# Mutating a minibinder against a putative hydrolase from Chloropicon

The starting design was a helical minibinder of 90 residues that ended in an extended tail. Its target was a putative haloacid dehalogenase-like hydrolase from Chloropicon, or possibly one domain of that protein. All structures and effects described here were predicted computationally, with each model assessed at its binding interface, and none was measured.

Target sequence: MSDGITCLLFDLDGTLYLESNGYVKHCRTRGCEYLSKKFGWTMAEAEEKRKLALKTSNQTVKGLRTLGYELDDKEFVSYMRDGVEQFLKPNRELGEFLSSLKQKKYVFTNTREVEAEKALKCLGIRDHFEKVYGADFMGDSCKPETRSFNAVVEDVGTTCEECCMVEDSIKNVIAAKQLGMRTIFVRGRDPEQGFTDESGETLEVIDCACDALTIGNLEKGAPFLWK

Starting design: MEALRKIWEEVKKKNPKLSLRQQFARFLIQVQIYVIRENGGQSLGDFVPEVYALALEFSKKLLAEGELSEEDFSEDAVFDFFFGGSSNLQ

Predicted complex (target, then binder):
């Protein structure tokens, strides 16, 4: 039953905007550019190191440190995300969707709060959210680690069972579901990649799926949002 | 590996109309759920790199056996499933 969901947790990247707008690709390219300059790698070498870092950790920066490469986290993330205003524009339909929801809404992202704040302002949706929980809040933890979810839930003053997690990353959806949250999966990546359910039907860990956060896309599968 | 084989065969059996790529995506989800259950419900976040490695090893086995082809499978696609898109911007 939809009764009891009072807290909505939204991921930012790939959820509150779709990867098709090109911003994620822009950030990945700039991230590799930073690493190339910092460590003297070709762009191809930077990309391979980035992938290797992620195979050892859930975060690029942590993985690079494990591999023995030191960098300034804040400088890297700021460089990588520079230019956000060129890709993220006011989104009225998303704003209307968020306005239609009575639950308290929060951003829960693995990126730094300052970068998330900029993105939310560019999208014209910042005022819908009570608080932004990001890398600075979570410290050395991040999604999908249980510690990060529990820290956010505790700070909000709620329980996992009263929360709905809205996410475009299956590993984070699974982690949220394991903790008892309701889950909405946003197909924010290119559906031609072949690893998403084309039917849009729910899976064991996905309570509802959608291609974009709109009233029309969610009213049938997630009616609890409007009850 | 035997558990993963059972999972793969069940996914294919339950989803005969999905493409092989889509079946594999569902398989990857089920492997993660399986690993959580085998570890007493402990956090997936503690095991993501290990789950990725296990899934990749099995996918290479499927490729060698002819159950997957180079058109349906790439190591980058498995990587992207676990670490791709917006999740690797941090």
């Amino acid at each position: 039953m939809s009764d009891g969901i009072t807290c909505l947790l939204f991921d930012l990247d790939g959820t509150l905007y779709l990867e098709s707008n090109g911003y994620v690709k822009h950030c990945r390219t700039r991230g590799c550019e930073y690493l190339s300059k910092k460590f003297g790698w070709t762009m191809a070498e930077a990309e391979e190191k980035r992938k290797l870092a992620l195979k050892t950790s859930n975060q690029t920066v942590k993985g690079l440190r494990t591999l023995g490469y030191e960098l300034d986290d804040k400088e890297f993330v700021s460089y990588m995300r520079d230019g956000v205003e060129q890709f993220l524009k006011p989104n009225r339909e998303l704003g209307e969707f968020l306005s239609s929801l009575k639950q308290k809404k929060y951003v829960f992202t693995n990126t730094r709060e300052v970068e998330a704040e900029k993105a939310l302002k560019c999208l014209g949706i910042r005022d819908h959210f009570e608080k932004v929980y990001g890398a600075d809040f979570m410290g050395d933890s991040c999604k999908p680690e249980t510690r990060s979810f529990n820290a956010v839930v505790e700070d909000v003053g709620t329980t996992c069972e009263e929360c709905c997690m809205v996410e475009d990353s299956i590993k984070n959806v699974i982690a949220a579901k394991q903790l008892g949250m309701r889950t909405i999966f946003v197909r924010g990546r290119d559906p031609e990649q072949g690893f998403t359910d084309e039917s849009g039907e729910t899976l064991e860990v996905i309570d509802c799926a959608c291609d974009a956060l709109t009233i029309g896309n969610l009213e049938k599968g997630a009616p609890f949002l409007w009850k | 590996m035997e558990a993963l084989r059972k999972i793969w065969e069940e996914v294919k059996k339950k989803n005969p109309k999905l493409s092989l790529r889509q079946q594999f995506a569902r398989f990857l989800i089920q492997v993660q759920i399986y690993v959580i259950r085998e570890n007493g419900g402990q956090s997936l976040g503690d095991f993501v790199p290990e789950v990725y490695a296990l899934a990749l090893e099995f996918s290479k086995k499927l490729l060698a056996e002819g159950e997957l082809s180079e058109e349906d499978f790439s190591e980058d696609a498995v990587f992207d499933f676990f670490f791709g898109g917006s999740s690797n911007l941090q």

The binder's second helix lay along target I170, I174, Q178 and F195, and the loop after it met target N58 and T146. Its third and fourth helices gathered around the target helix bearing K51, L54 and K55, while the tail reached in toward target D13, T60, N110 and D168. Each candidate added a mutation to the current lead, initially this starting design, and was compared with it.

## L18Q

Predicted binding by the L18Q variant resembled that of the current lead. In a binder loop, leucine had only grazed target D197. Glutamine hydrogen-bonded to the backbone of target T196 and engaged E198, as did binder P16 and K17, but the tail lost a hydrogen bond to target T60. The added contacts brought no net benefit.

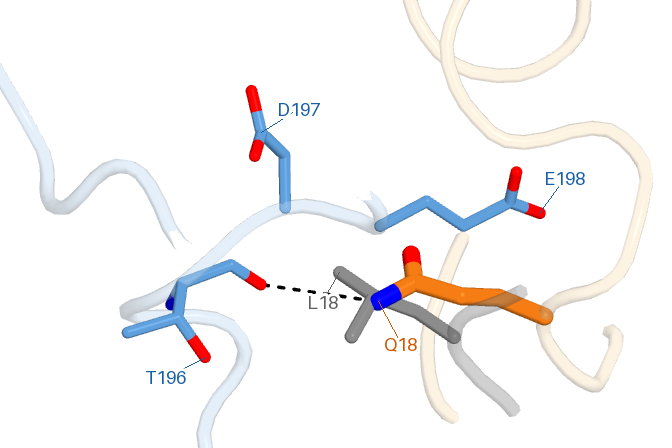
L18Q beside target T196, D197 and E198, with the old side chain in gray, the new one in orange and target residues in blue. Here and below, any dashes link polar atoms that lie close in one sampled model; a bond that most other predictions lack is treated as absent in the text.

## S43H

The predicted affinity was essentially unaltered by S43H. Serine, in the loop after the binder's second helix, had hydrogen-bonded to target T146. Histidine kept a bond to that residue, added others to the backbone of target P144 and A175, and reached Q178 and L179. Hydrogen bonds from binder G45, S86 and Q90 disappeared, perhaps offsetting these gains.

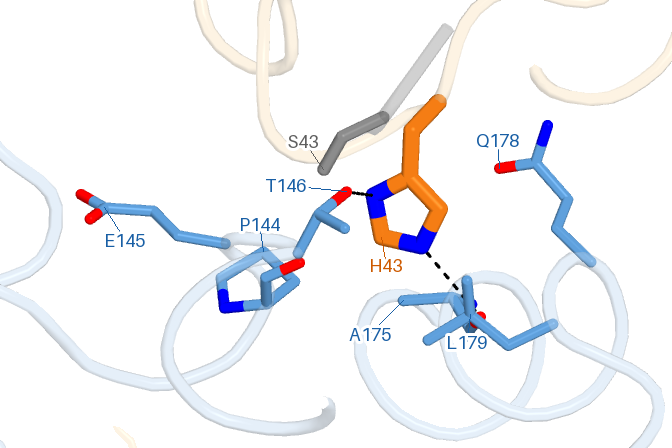
S43H with target P144, E145, T146, A175, Q178 and L179.

## S43Q

The S43Q variant was predicted to keep its affinity. Like serine, glutamine hydrogen-bonded to target T146 and rested against it, although the bond to that residue's backbone was lost, as was the one from binder G45 to target N58. The longer polar side chain found no new partner.

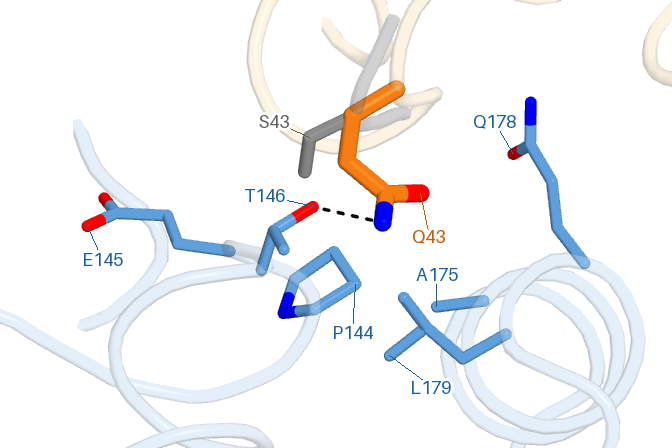
S43Q with target P144, E145, T146, A175, Q178 and L179.

## Q90T

When placed in the current lead, Q90T left modelled binding about where it was. The binder's terminal glutamine had lain against target Q59 and N110 and hydrogen-bonded through its backbone to T60. Threonine gave up Q59 and T60 and settled against N110 and T111, suggesting that the chain end had more than one acceptable position.

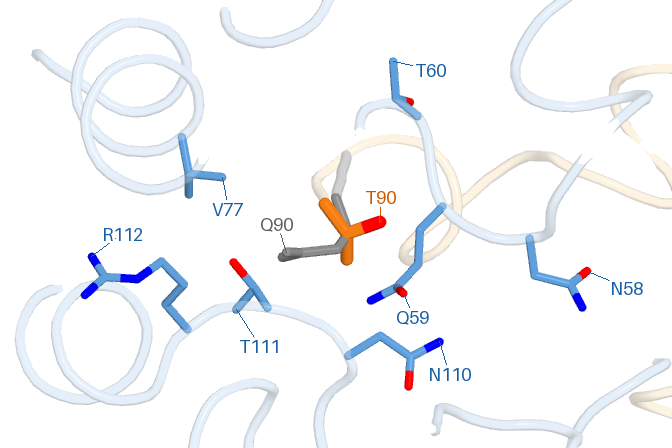
Q90T among target N58, Q59, T60, V77, N110, T111 and R112.

## G45F

Once G45F was introduced, the design was predicted to bind neither more tightly nor more weakly. The binder's loop glycine had made a backbone hydrogen bond to target N58, which phenylalanine exchanged for packing against N58, P144 and E145. Neighboring binder S43 and L44 lost contacts, so accommodating the ring may have cost as much as it supplied.

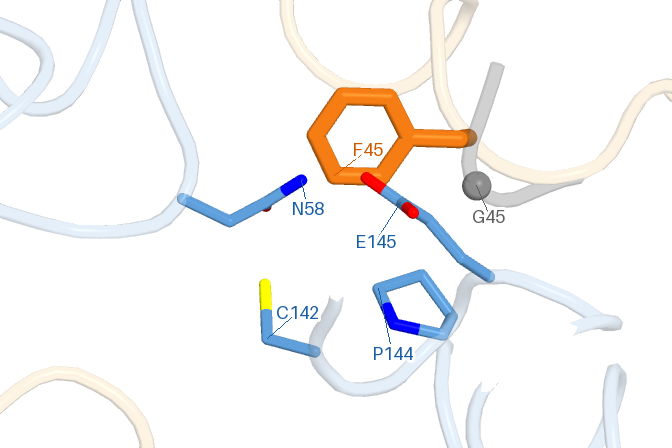
G45F with target N58, C142, P144 and E145.

## R26E

Given R26E, the model expected diminished binding. Arginine had extended from the binder's second helix to lie against target L203, whereas glutamate held no consistent contact. The mutation shortened the side chain and reversed its charge near the acidic target D197, and either change could have contributed. New hydrogen bonds from the tail did not compensate.

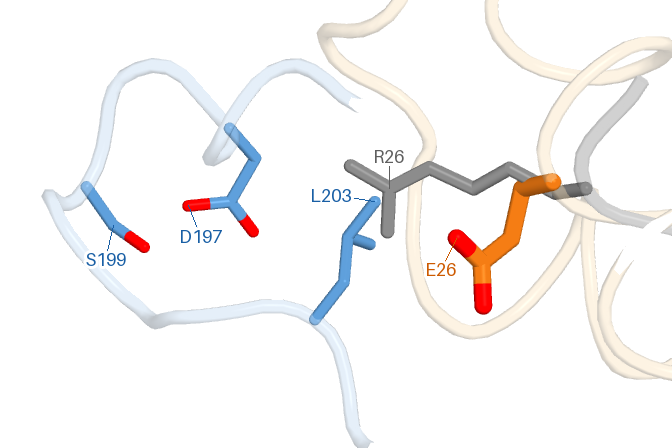
R26E with target D197, S199 and L203.

## F79R

Computed binding by the F79R variant trailed that of the current lead. From the binder's fourth helix, phenylalanine had covered target K51, L54 and K55, a patch where the lysines' hydrocarbon stems can extend the nonpolar surface of the leucine. Arginine retained only K51 and placed a positive charge beside it. Lost packing and repulsion were both plausible causes.

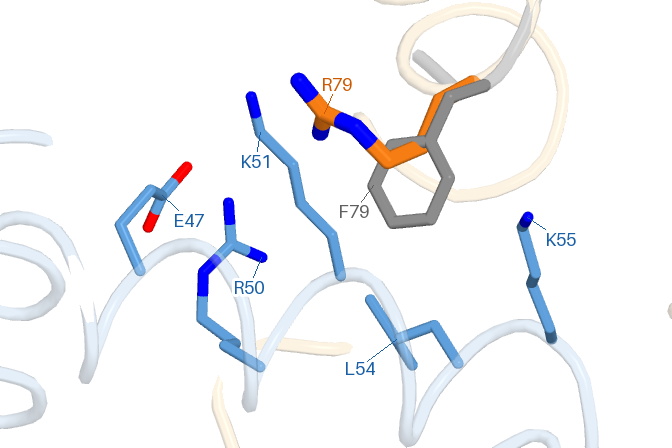
F79R with target E47, R50, K51, L54 and K55.

## A25S

With A25S, the predicted affinity was little changed. Alanine on the binder's second helix had rested on target F195, which the more polar serine scarcely reached. Elsewhere, binder R21 gained a salt bridge to target E192. The small alanine contact seemed either dispensable or easily compensated.

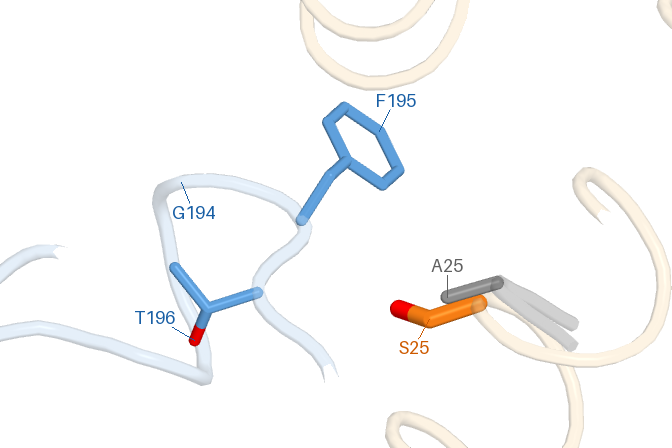
A25S with target G194, F195 and T196.

## A25L

The A25L variant retained about the same predicted affinity. Leucine met target Q193 in place of F195, binder P16 and K17 picked up contacts with target E198, and binder D80 lost its backbone hydrogen bond to target R189. Extra nonpolar bulk appeared to rearrange the contacts along this target loop without improving the fit.

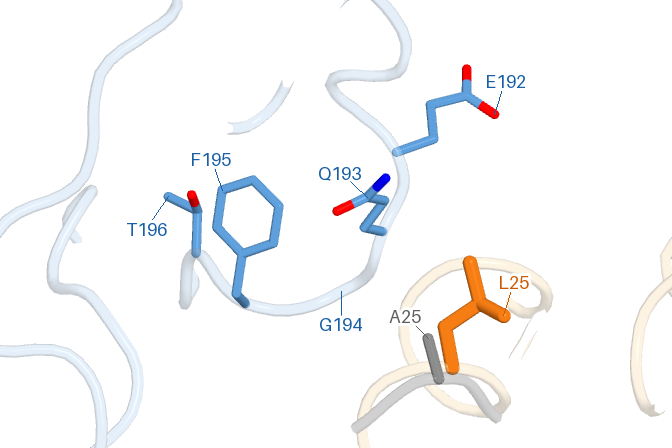
A25L with target E192, Q193, G194, F195 and T196.

## Y52W

Placing Y52W in the current lead shifted predicted binding unfavorably. Tyrosine on the binder's third helix had lain against target K55, and tryptophan did the same. The larger ring system gained no partner, but the contacts did not explain the decline.

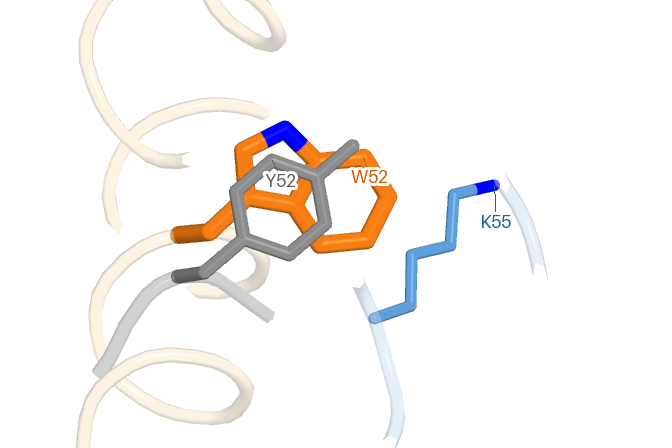
Y52W beside target K55.

## F79V

Once F79V was introduced, the design became a weaker binder in the prediction. Where phenylalanine had spanned target K51, L54 and K55, the short valine only brushed K55, and a new salt bridge from binder E75 to that lysine did not make up the difference. Since valine is uncharged, the two mutations at this position together suggested that broad coverage of the patch mattered, beyond avoiding repulsion.

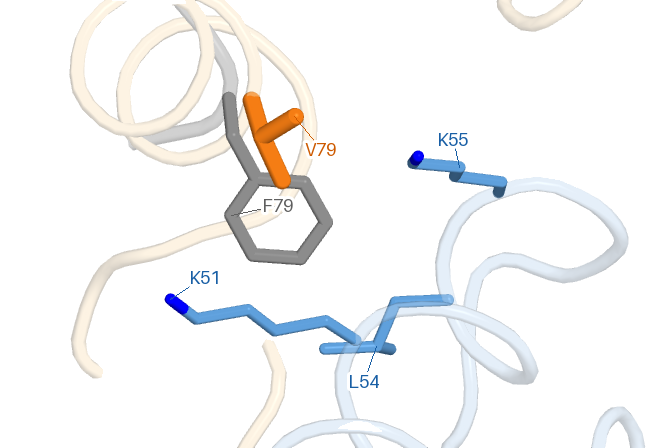
F79V with target K51, L54 and K55.

## A25Y

Given A25Y, the model expected much the same binding. Tyrosine gave up alanine's contact with target F195, leaned on Q193 and hydrogen-bonded to D190. Small, aliphatic and aromatic residues had now all fared alike at binder position 25, perhaps because the facing target loop offered several comparable contacts.

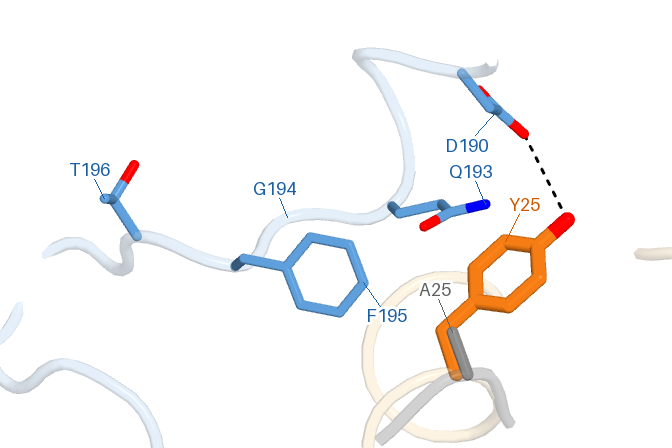
A25Y with target D190, Q193, G194, F195 and T196.

## S87D

Predicted binding by the S87D variant surpassed that of the current lead. Serine in the binder's tail had made only glancing contact with target S169 and K171. Aspartate formed a salt bridge with K171, a hydrogen bond with S169 and a backbone hydrogen bond to N110. Pairing a carboxylate with a lysine and a hydroxyl probably anchored the tail, even though binder S86 lost its bonds to target E19 and D168. S87D was carried forward, and this candidate became the current lead.

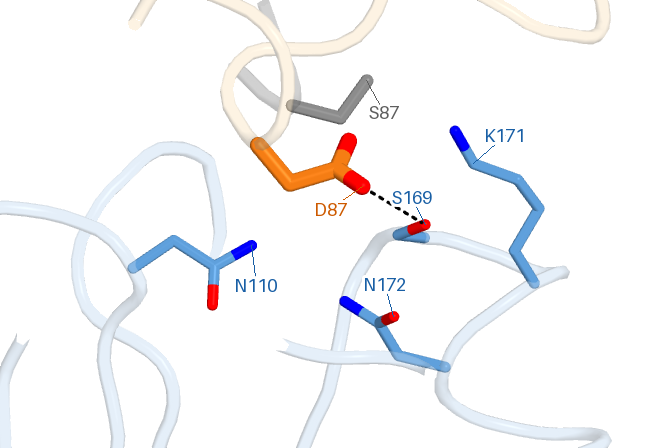
S87D with target N110, S169, K171 and N172.

## F83Y

The predicted affinity was compromised by F83Y, tested in the lead carrying S87D. Phenylalanine on the binder's fourth helix had fitted against target L54, K55 and N58. Tyrosine kept the first two contacts but lost N58, and its hydroxyl made no hydrogen bond to the target. An unpaired polar group may have been poorly accommodated in this space.

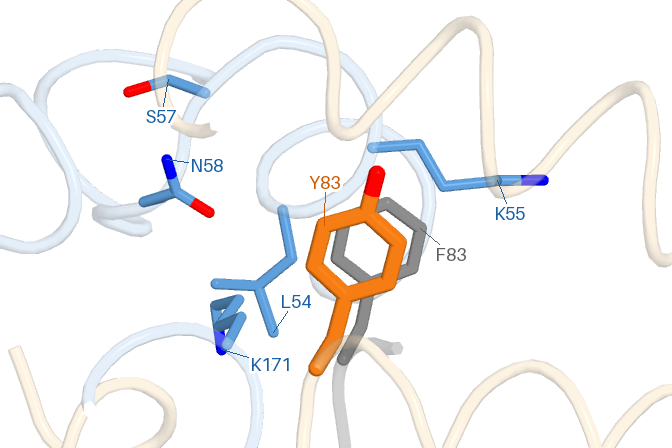
F83Y with target L54, K55, S57, N58 and K171.

## S43I

The S43I variant gained substantially in predicted affinity. In the current lead, serine had hydrogen-bonded to the backbone of target P144 and T146 and touched E145 and T146. Isoleucine nestled against P144, E145 and A175 while its own backbone hydrogen-bonded to T146. The binder's second helix also shifted its contacts, with A25 meeting target G194 and F195 and I29 reaching target I174, while contacts with target Q193, E204 and V205 were lost.

A branched nonpolar side chain probably suited the proline and alanine surfaces, leaving the main chain to satisfy T146. Histidine had also reached A175 without benefit, so shape and nonpolar character seemed to matter more than reach, although histidine and glutamine were tested without S87D. S43I was carried forward into the new lead.

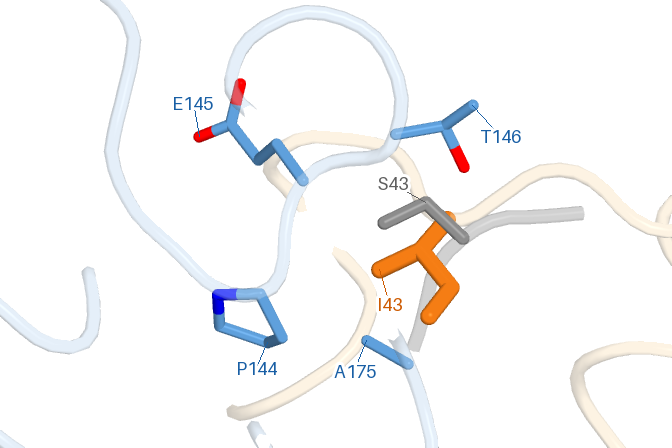
S43I with target P144, E145, T146 and A175.

## K14N

When added to the current lead, K14N left predicted binding essentially where it was. Neither lysine nor asparagine at this site on the binder's first helix held a lasting contact with the target, consistent with a position outside the working interface. The mutation was not retained.

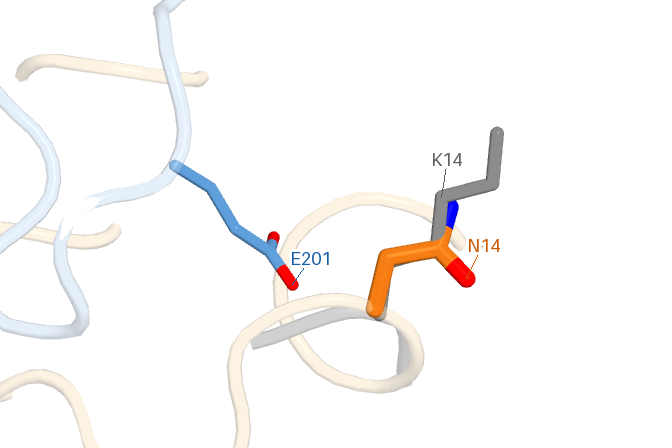
K14N with target E201.

## The resulting design and the target's preferences

The best design overall combined S87D and S43I. It was predicted to bind far better than the starting design, and its interface was modelled with confidence.

Final design: MEALRKIWEEVKKKNPKLSLRQQFARFLIQVQIYVIRENGGQILGDFVPEVYALALEFSKKLLAEGELSEEDFSEDAVFDFFFGGSDNLQ

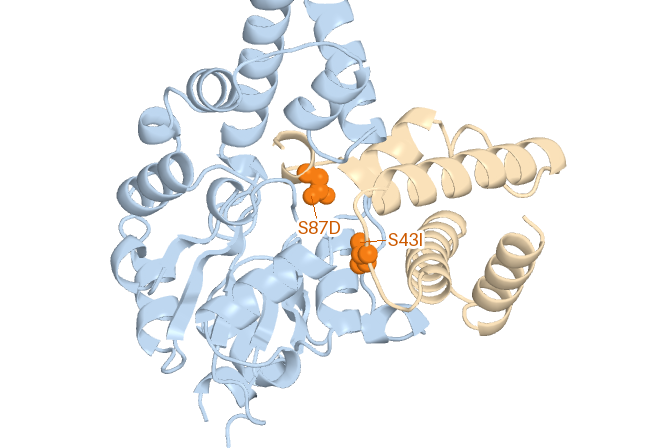
The whole final complex, with the target in pale blue, the binder in pale orange and the side chains that differ from the start as orange spheres.

The predictions favored a branched nonpolar residue at binder position 43, set against target P144, E145 and A175 with its backbone bonded to T146, and an aspartate at binder position 87 to pair with target S169 and K171. Around target K51, L54, K55 and N58, they favored keeping the binder's aromatic group of Y52, F79 and F83. They also preferred arginine to glutamate at binder position 26, where it formed a salt bridge with target D197 in the final model. Binder I29 and F81 covered target I170 and F195, and L89 rested on target D13, V24 and C27, though these binder positions were never varied.

The changes to avoid, by the same predictions, were an acid at binder position 26, a positive or small side chain at 79, an added hydroxyl at 83 and tryptophan at 52. Binder positions 14, 18, 25, 45 and 90 tolerated the replacements tried, and new contacts there brought no predicted advantage.